# Designing a minibinder for a thioredoxin-like protein

The target is a thioredoxin-like protein from Hyphomicrobiales.

Target sequence: MRAMAAELIVFERDGCPWCQRWNREVGAVYDKTDEAKRLPLRRVNLDRGTAQGLRLDMPVRFTPTFVVVDQDREVGRITGYINDDTFWGLLGTLIAKLPPPVAESSVSAIQR

Starting binder: QNIEEELLKYENDDGDYNLEIYVLDKKGIVRPFQTTFDGKKGVKYLIAYIRELKKIYPGYEFILIIKKRN

Predicted starting complex, target first:
Amino acid sequence: MRAMAAELIVFERDGCPWCQRWNREVGAVYDKTDEAKRLPLRRVNLDRGTAQGLRLDMPVRFTPTFVVVDQDREVGRITGYINDDTFWGLLGTLIAKLPPPVAESSVSAIQR
Amino acid sequence: QNIEEELLKYENDDGDYNLEIYVLDKKGIVRPFQTTFDGKKGVKYLIAYIRELKKIYPGYEFILIIKKRN
């Protein structure tokens, strides 16, 4: 139960053009980003499986859909993809909802 | 458009909300978008997102639904 890091789940399907675009523009480099340090990426292909152990606020009906979870609970989601700049901006707002990575410290509230 | 102005009403709001945006053409919904947001941190990014959508879908109709999260 404990030690579950927060993660970013991307729900995708085969042949999904916007999924393919996201993968080229973001997915290919996601693991090298600061965002990935807080939110390791997990991929769920809706044609091949379901997200196990997750309590989603609502079903995933569109791809790509990006869900931020913390302790198996949905923090928020982004349904759809337009371009990398707005993806990163919106993802950043969801990351800001996560508790700080260091206990007791309140640095995550204001360190800019 | 009016949807940017509607979102701006929340920019000083500490509440937590679900946003749904639907981009419509004559045949129906072309692009749904859903996200969670709080007004103080999220509204500026949502405005930017909407402006990018308007560039991609010029002249399309947009419907915005905002619901408070429990």
């Amino acid at each position: 139960m404990r030690a579950m890091a927060a993660e970013l789940i991307v729900f995708e399907r085969d042949g999904c053009p916007w999924c393919q675009r996201w993968n080229r523009e973001v997915g290919a480099v996601y693991d090298k980003t600061d965002e990935a340090k807080r939110l390791p990426l997990r991929r769920v292909n809706l044609d091949r499986g379901t997200a196990q152990g997750l309590r989603l606020d609502m079903p995933v009906r569109f791809t790509p859909t990006f869900v931020v979870v913390d302790q198996d609970r949905e923090v928020g989601r982004i349904t759809g993809y337009i371009n990398d700049d707005t993806f990163w901006g919106l993802l950043g707002t969801l990351i800001a909802k996560l508790p700080p990575p260091v206990a007791e410290s309140s640095v995550s509230a204001i360190q800019r | 458009q009016n949807i940017e102005e509607e979102l701006l009403k929340y920019e000083n709001d500490d509440g937590d909300y679900n946003l749904e945006i639907y981009v419509l053409d004559k045949k129906g919904i072309v692009r749904p978008f859903q996200t969670t947001f709080d007004g103080k941190k999220g509204v500026k990014y949502l405005i930017a997102y909407i402006r990018e959508l308007k560039k991609i879908y010029p002249g399309y109709e947009f419907i915005l639904i905002i619901k408070k999260r429990n």

All structures and shifts in binding here are computational predictions, unconfirmed by measurement.

## The binder's second helix and strands

Problem: Is the interaction likely to be reinforced by the binder changes D16->P/A48->G/Y57->Q?

Solution: No, it is predicted to be undermined. D16, in strand 1, forms a salt bridge with target K97 that proline cannot keep, while A48 grazes target T86 and Y57 has no steady contact. The mutant cannot be placed reliably. The lost charge may matter, as may proline in a strand or glycine in a helix.

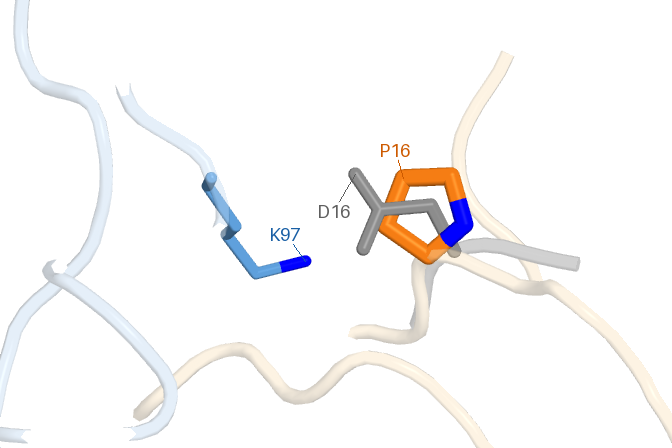
D16->P overlaid on the starting pose near target K97, with the old side chain gray, the new orange and target residues blue. Each close-up shows one of several predicted models, with close polar atoms joined by dashes; a bond that most other predictions lack is treated as absent in the text.

Problem: Does T36->K/E52->Q push affinity up or down?

Solution: Down, by prediction. Binder T36, in strand 2, rests against target G76, and E52, in helix 2, against target I82. The new contacts are uncertain, but a long, charged lysine may fit poorly.

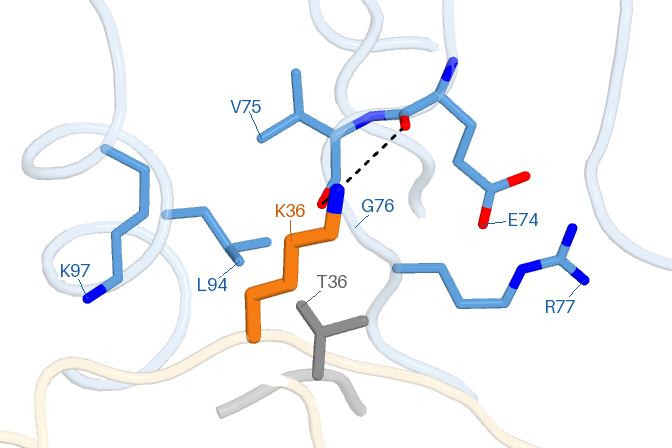
T36->K near target G76, R77 and K97.

Problem: Does Y45->L/Y49->M/K67->R outperform the parent sequence, our best design so far?

Solution: Yes, it is predicted to bind better and becomes the parent sequence. In helix 2, L45 keeps tyrosine's contacts with target G89 and L90 but releases T93, while M49 retains target I82 and T86. Position 67 has no steady contact either way.

Binder F33 gains target I78 and I82, and T35 trades a hydrogen bond to target R77 for packing against L90, although binder L46 and I56 lose packing. Slimmer side chains may let strand 2 settle closer, but no change is tested alone.

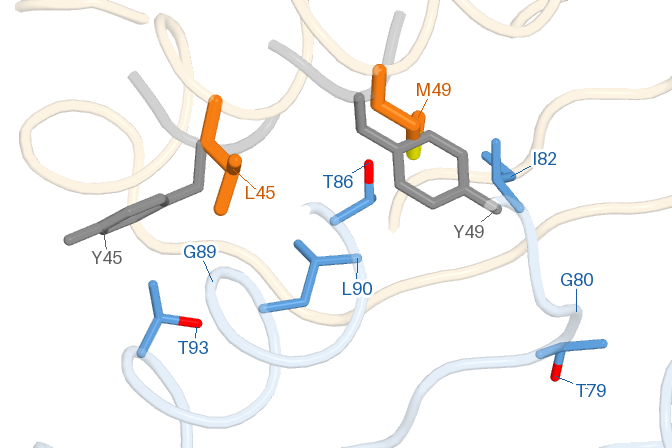
Y45->L/Y49->M near target I82, T86, G89, L90 and T93.

## Along the binder's second strand

Problem: What consequence does D16->I/F33->L/T36->V have for binding?

Solution: Predicted binding becomes much weaker, with no dependable pose. The changes remove the charge facing target K97, the ring lying against target I78 through G80, I82 and L90, and a hydroxyl beside target R77's backbone. Any could be responsible.

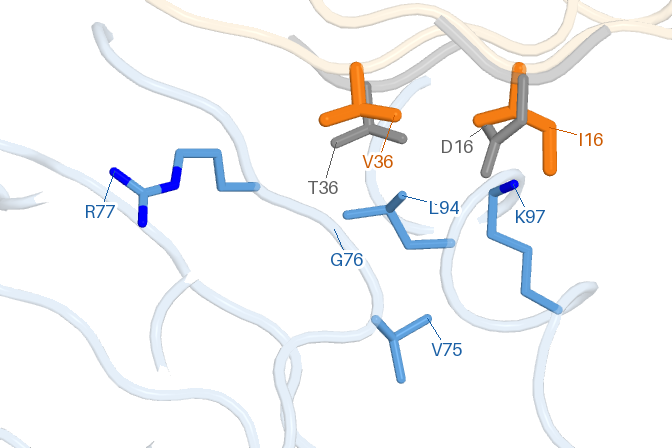
D16->I/T36->V on the parent's pose, near target R77 and K97.

Problem: How would binding shift with R31->E/Y57->H?

Solution: It is expected to weaken sharply. Binder R31 lies against target W18 and hydrogen-bonds to the Y81 backbone, whereas loop residue Y57 only brushes W18. The mutant's placement is unresolved, but glutamate cannot donate that hydrogen bond, a plausible cause.

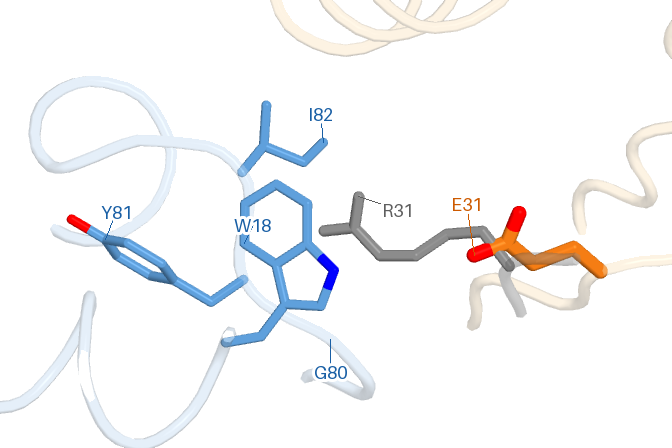
R31->E near target W18 and Y81.

Problem: Is P32->S/T35->N/L46->K likely to reinforce the interaction?

Solution: No, the modelled interaction is badly undermined. Binder P32 meets target F62, while T35 and, faintly, L46 touch target L90. No clear pose emerges, perhaps because more polar residues suit these greasy partners poorly.

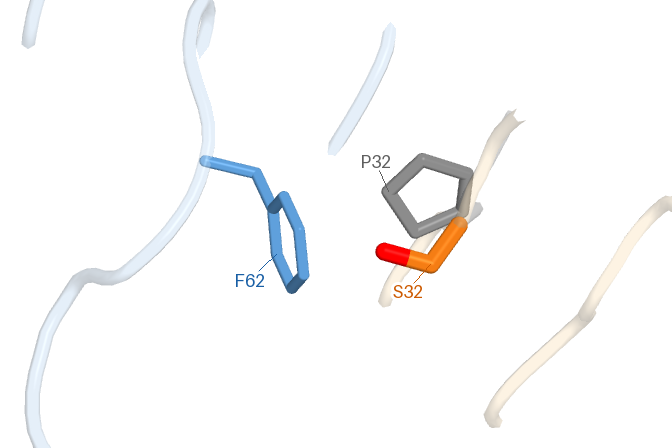
P32->S on the parent's pose, beside target F62.

Problem: Which way would you say P32->A/E52->S moves affinity?

Solution: Far down, in a prediction that leaves the pose uncertain. Binder E52 now only skims target I82 and N83, so suspicion falls on losing proline's ring against target F62, although that change is not isolated.

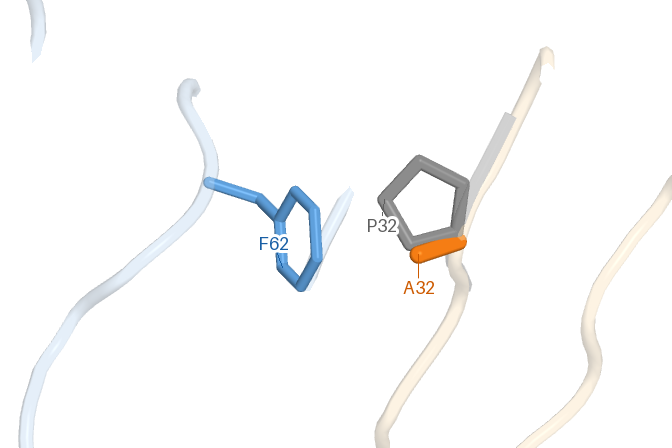
P32->A beside target F62.

Problem: Does Q34->A outperform the parent sequence?

Solution: No, it is predicted to underperform severely. Binder Q34 pairs backbone to backbone with target T79, and also hydrogen-bonds to it and packs against it. Alanine could keep the backbone pairing, yet finds no convincing pose, suggesting that the side chain helps secure the strand.

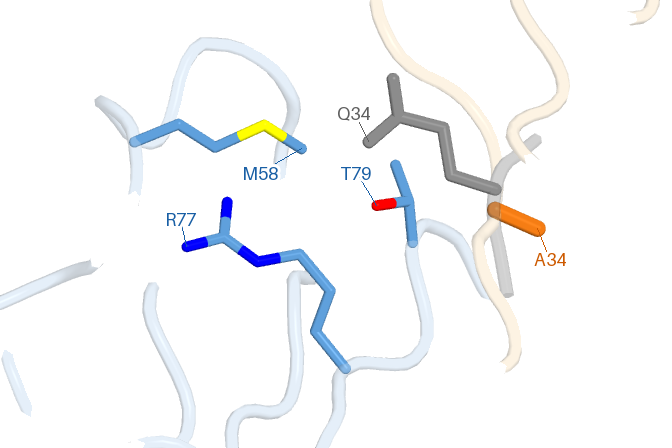
Q34->A near target M58, R77 and T79.

## Around target I82 and L90

Problem: What does F33->A do to binding?

Solution: Computed binding becomes much weaker. The binder's phenylalanine spans target I78, T79, G80, I82 and L90. A methyl group probably leaves that space empty, and the mutant has no reliable placement.

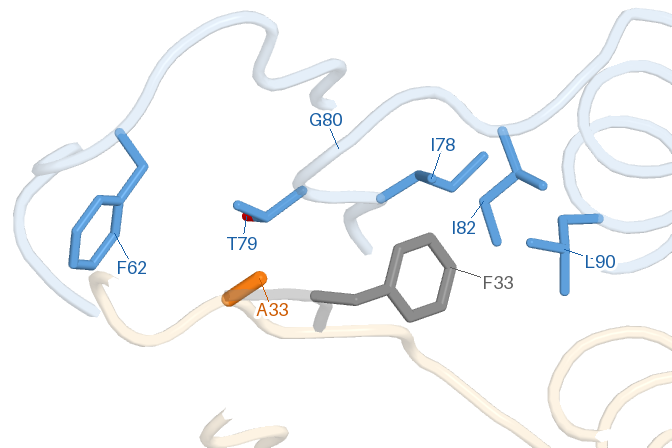
F33->A on the parent's pose, near target I78, I82 and L90.

Problem: How would binding shift if the binder took on F33->M?

Solution: It is predicted to weaken greatly. Methionine is hydrophobic, yet yields no trustworthy pose on the patch F33 covers. A flat, rigid ring seems to matter beyond greasiness alone.

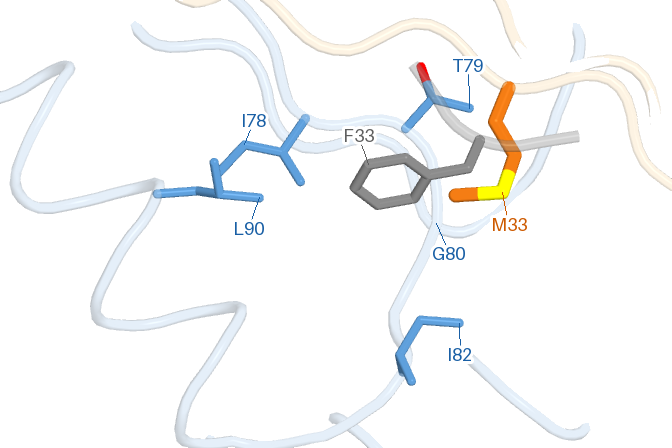
F33->M near target G80, I82 and L90.

Problem: Is the interaction likely to be reinforced by T35->M/L45->F?

Solution: No, it is computed to be undermined. M35 keeps target L90 and adds I78, F45 adds target T93, and binder L46 regains L90. However, binder R31 loses its hydrogen bond to target Y81, and F33 loses target I78 and T79. The added bulk may displace the strand.

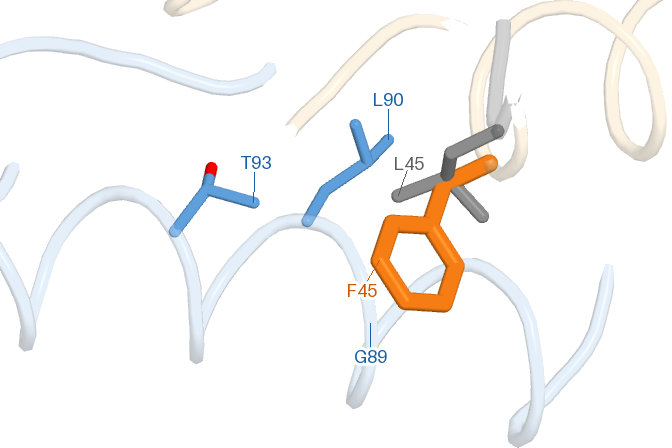
L45->F near target G89, L90 and T93.

Problem: Does F33->N/L45->I/R69->I raise or lower affinity?

Solution: It lowers predicted affinity steeply, leaving the new contacts unknown. The binder loses its F33 ring, reshapes the side chain facing target G89 and L90, and gives up R69, a loop residue that forms a salt bridge with target D57 and hydrogen-bonds to the V75 backbone. Losing the ring alone might suffice.

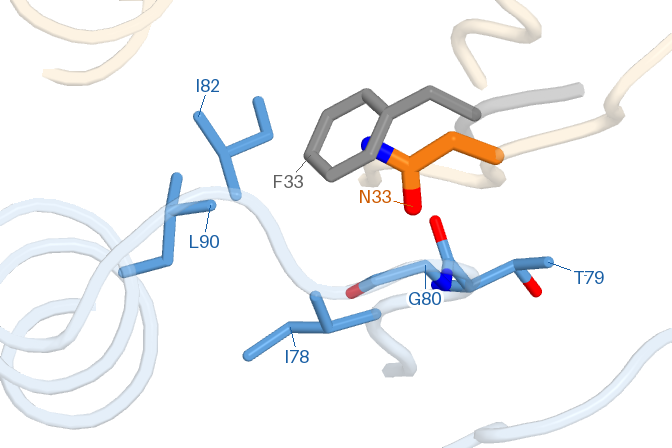
F33->N on the parent's pose, near target G80 and I82.

Problem: Does N18->D/F33->R bind better than the parent sequence?

Solution: No, it is modelled to bind far worse, without a settled pose. Binder N18 hardly reaches target M58, so the likelier cause is arginine's charge on the largely nonpolar patch beneath F33.

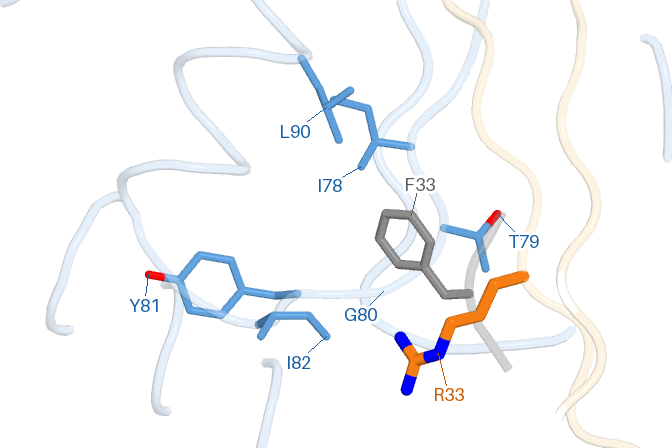
F33->R near target I78, I82 and L90.

## The binder's strand and helix beside target T86 and L90

Problem: What consequence does T35->V have for binding?

Solution: Predicted binding becomes much stronger, and this mutant becomes the parent sequence. Valine touches target L90 as threonine does, but replaces a hydroxyl with a methyl, probably avoiding the cost of burying a polar group. Binder R69 gains a hydrogen bond to target E74's backbone. F33 loses target I78 and T79, so those contacts appear dispensable.

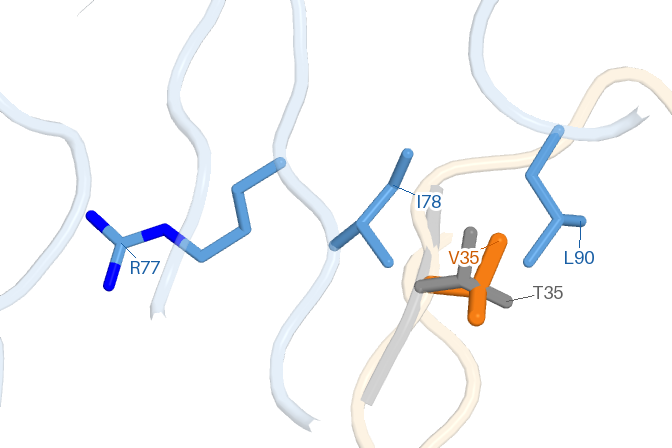
T35->V near target R77, I78 and L90.

Problem: How would binding shift with V35->W?

Solution: It is expected to stay about the same, so valine remains. Tryptophan keeps target L90, reaches I78 and I82, and hydrogen-bonds to the T79 backbone. These extra contacts do not explain the tie; accommodating the ring may offset them.

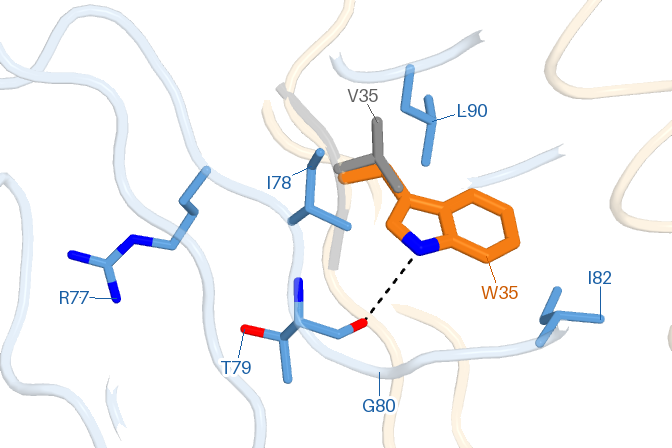
V35->W near target I78, T79, I82 and L90.

Problem: Is V35->E/T36->Q likely to reinforce the interaction?

Solution: No, the predicted interaction is severely undermined, with no credible pose. Glutamate puts charge where valine meets target L90, and glutamine may disturb binder T36's hydrogen bonds to the target R77 backbone.

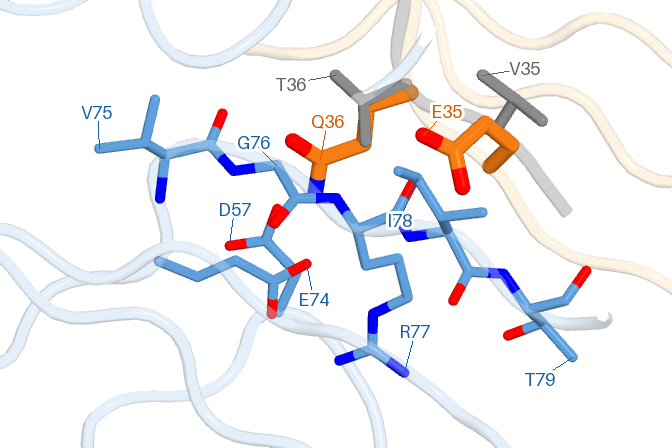
V35->E/T36->Q on the parent's pose, near target G76, R77 and I78.

Problem: In your view, does A48->H/E52->K push affinity up or down?

Solution: Up, by prediction, and both changes are kept. Position 48 has no steady contact before or after, and K52 brushes target N83 and T86 where glutamate brushes I82 and N83. Binder Y22 newly meets target F62, but the contacts do not clearly explain the gain.

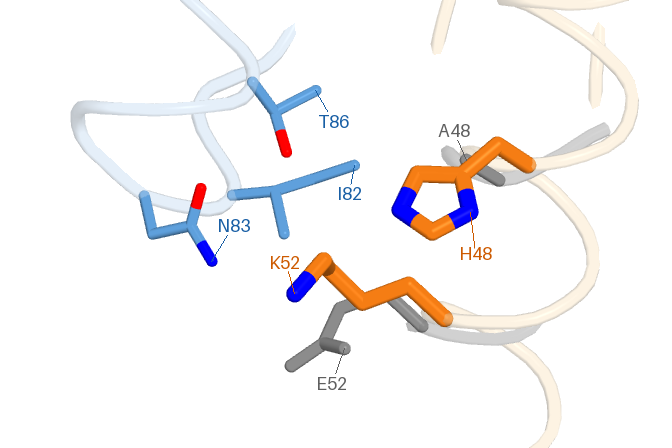
A48->H/E52->K near target I82, N83 and T86.

## The whole interface

The best design carries T35->V/Y45->L/A48->H/Y49->M/E52->K/K67->R. It is predicted to bind far better than the start, through a confidently modelled interface.

Final binder: QNIEEELLKYENDDGDYNLEIYVLDKKGIVRPFQVTFDGKKGVKLLIHMIRKLKKIYPGYEFILIIRKRN

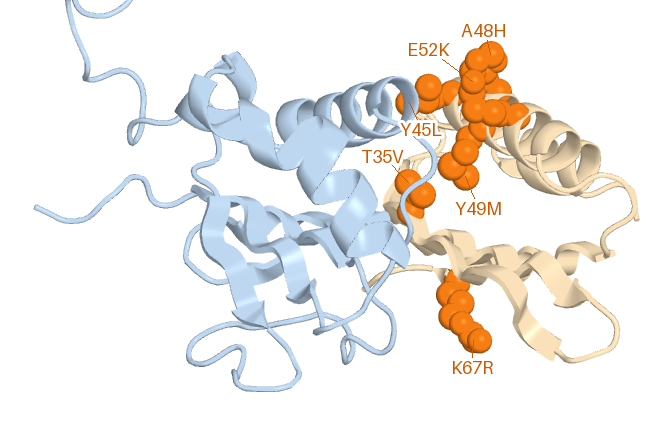
The final complex, with the target pale blue, the binder pale orange and changed side chains as orange spheres.

The predictions favor a binder strand paired with target R77 and T79 through T36 and Q34, with glutamine's side chain retained. They favor phenylalanine at binder position 33, over target G80 and I82, and a nonpolar residue at 35, against target L90, where valine suffices and tryptophan brings no clear gain.

Around this core, the favored binder keeps R31 at target W18 and Y81, P32 at target F62, and salt bridges from D16 and R69 to target K97 and D57, though these positions are only tested in combination. The same caveat covers the moderately sized hydrophobic residues at 45 and 49, and H48 with K52.

The predictions argue against replacing F33 or trimming Q34 and, more tentatively, against polar groups facing target L90 or enlarging binder positions 35 and 45 together.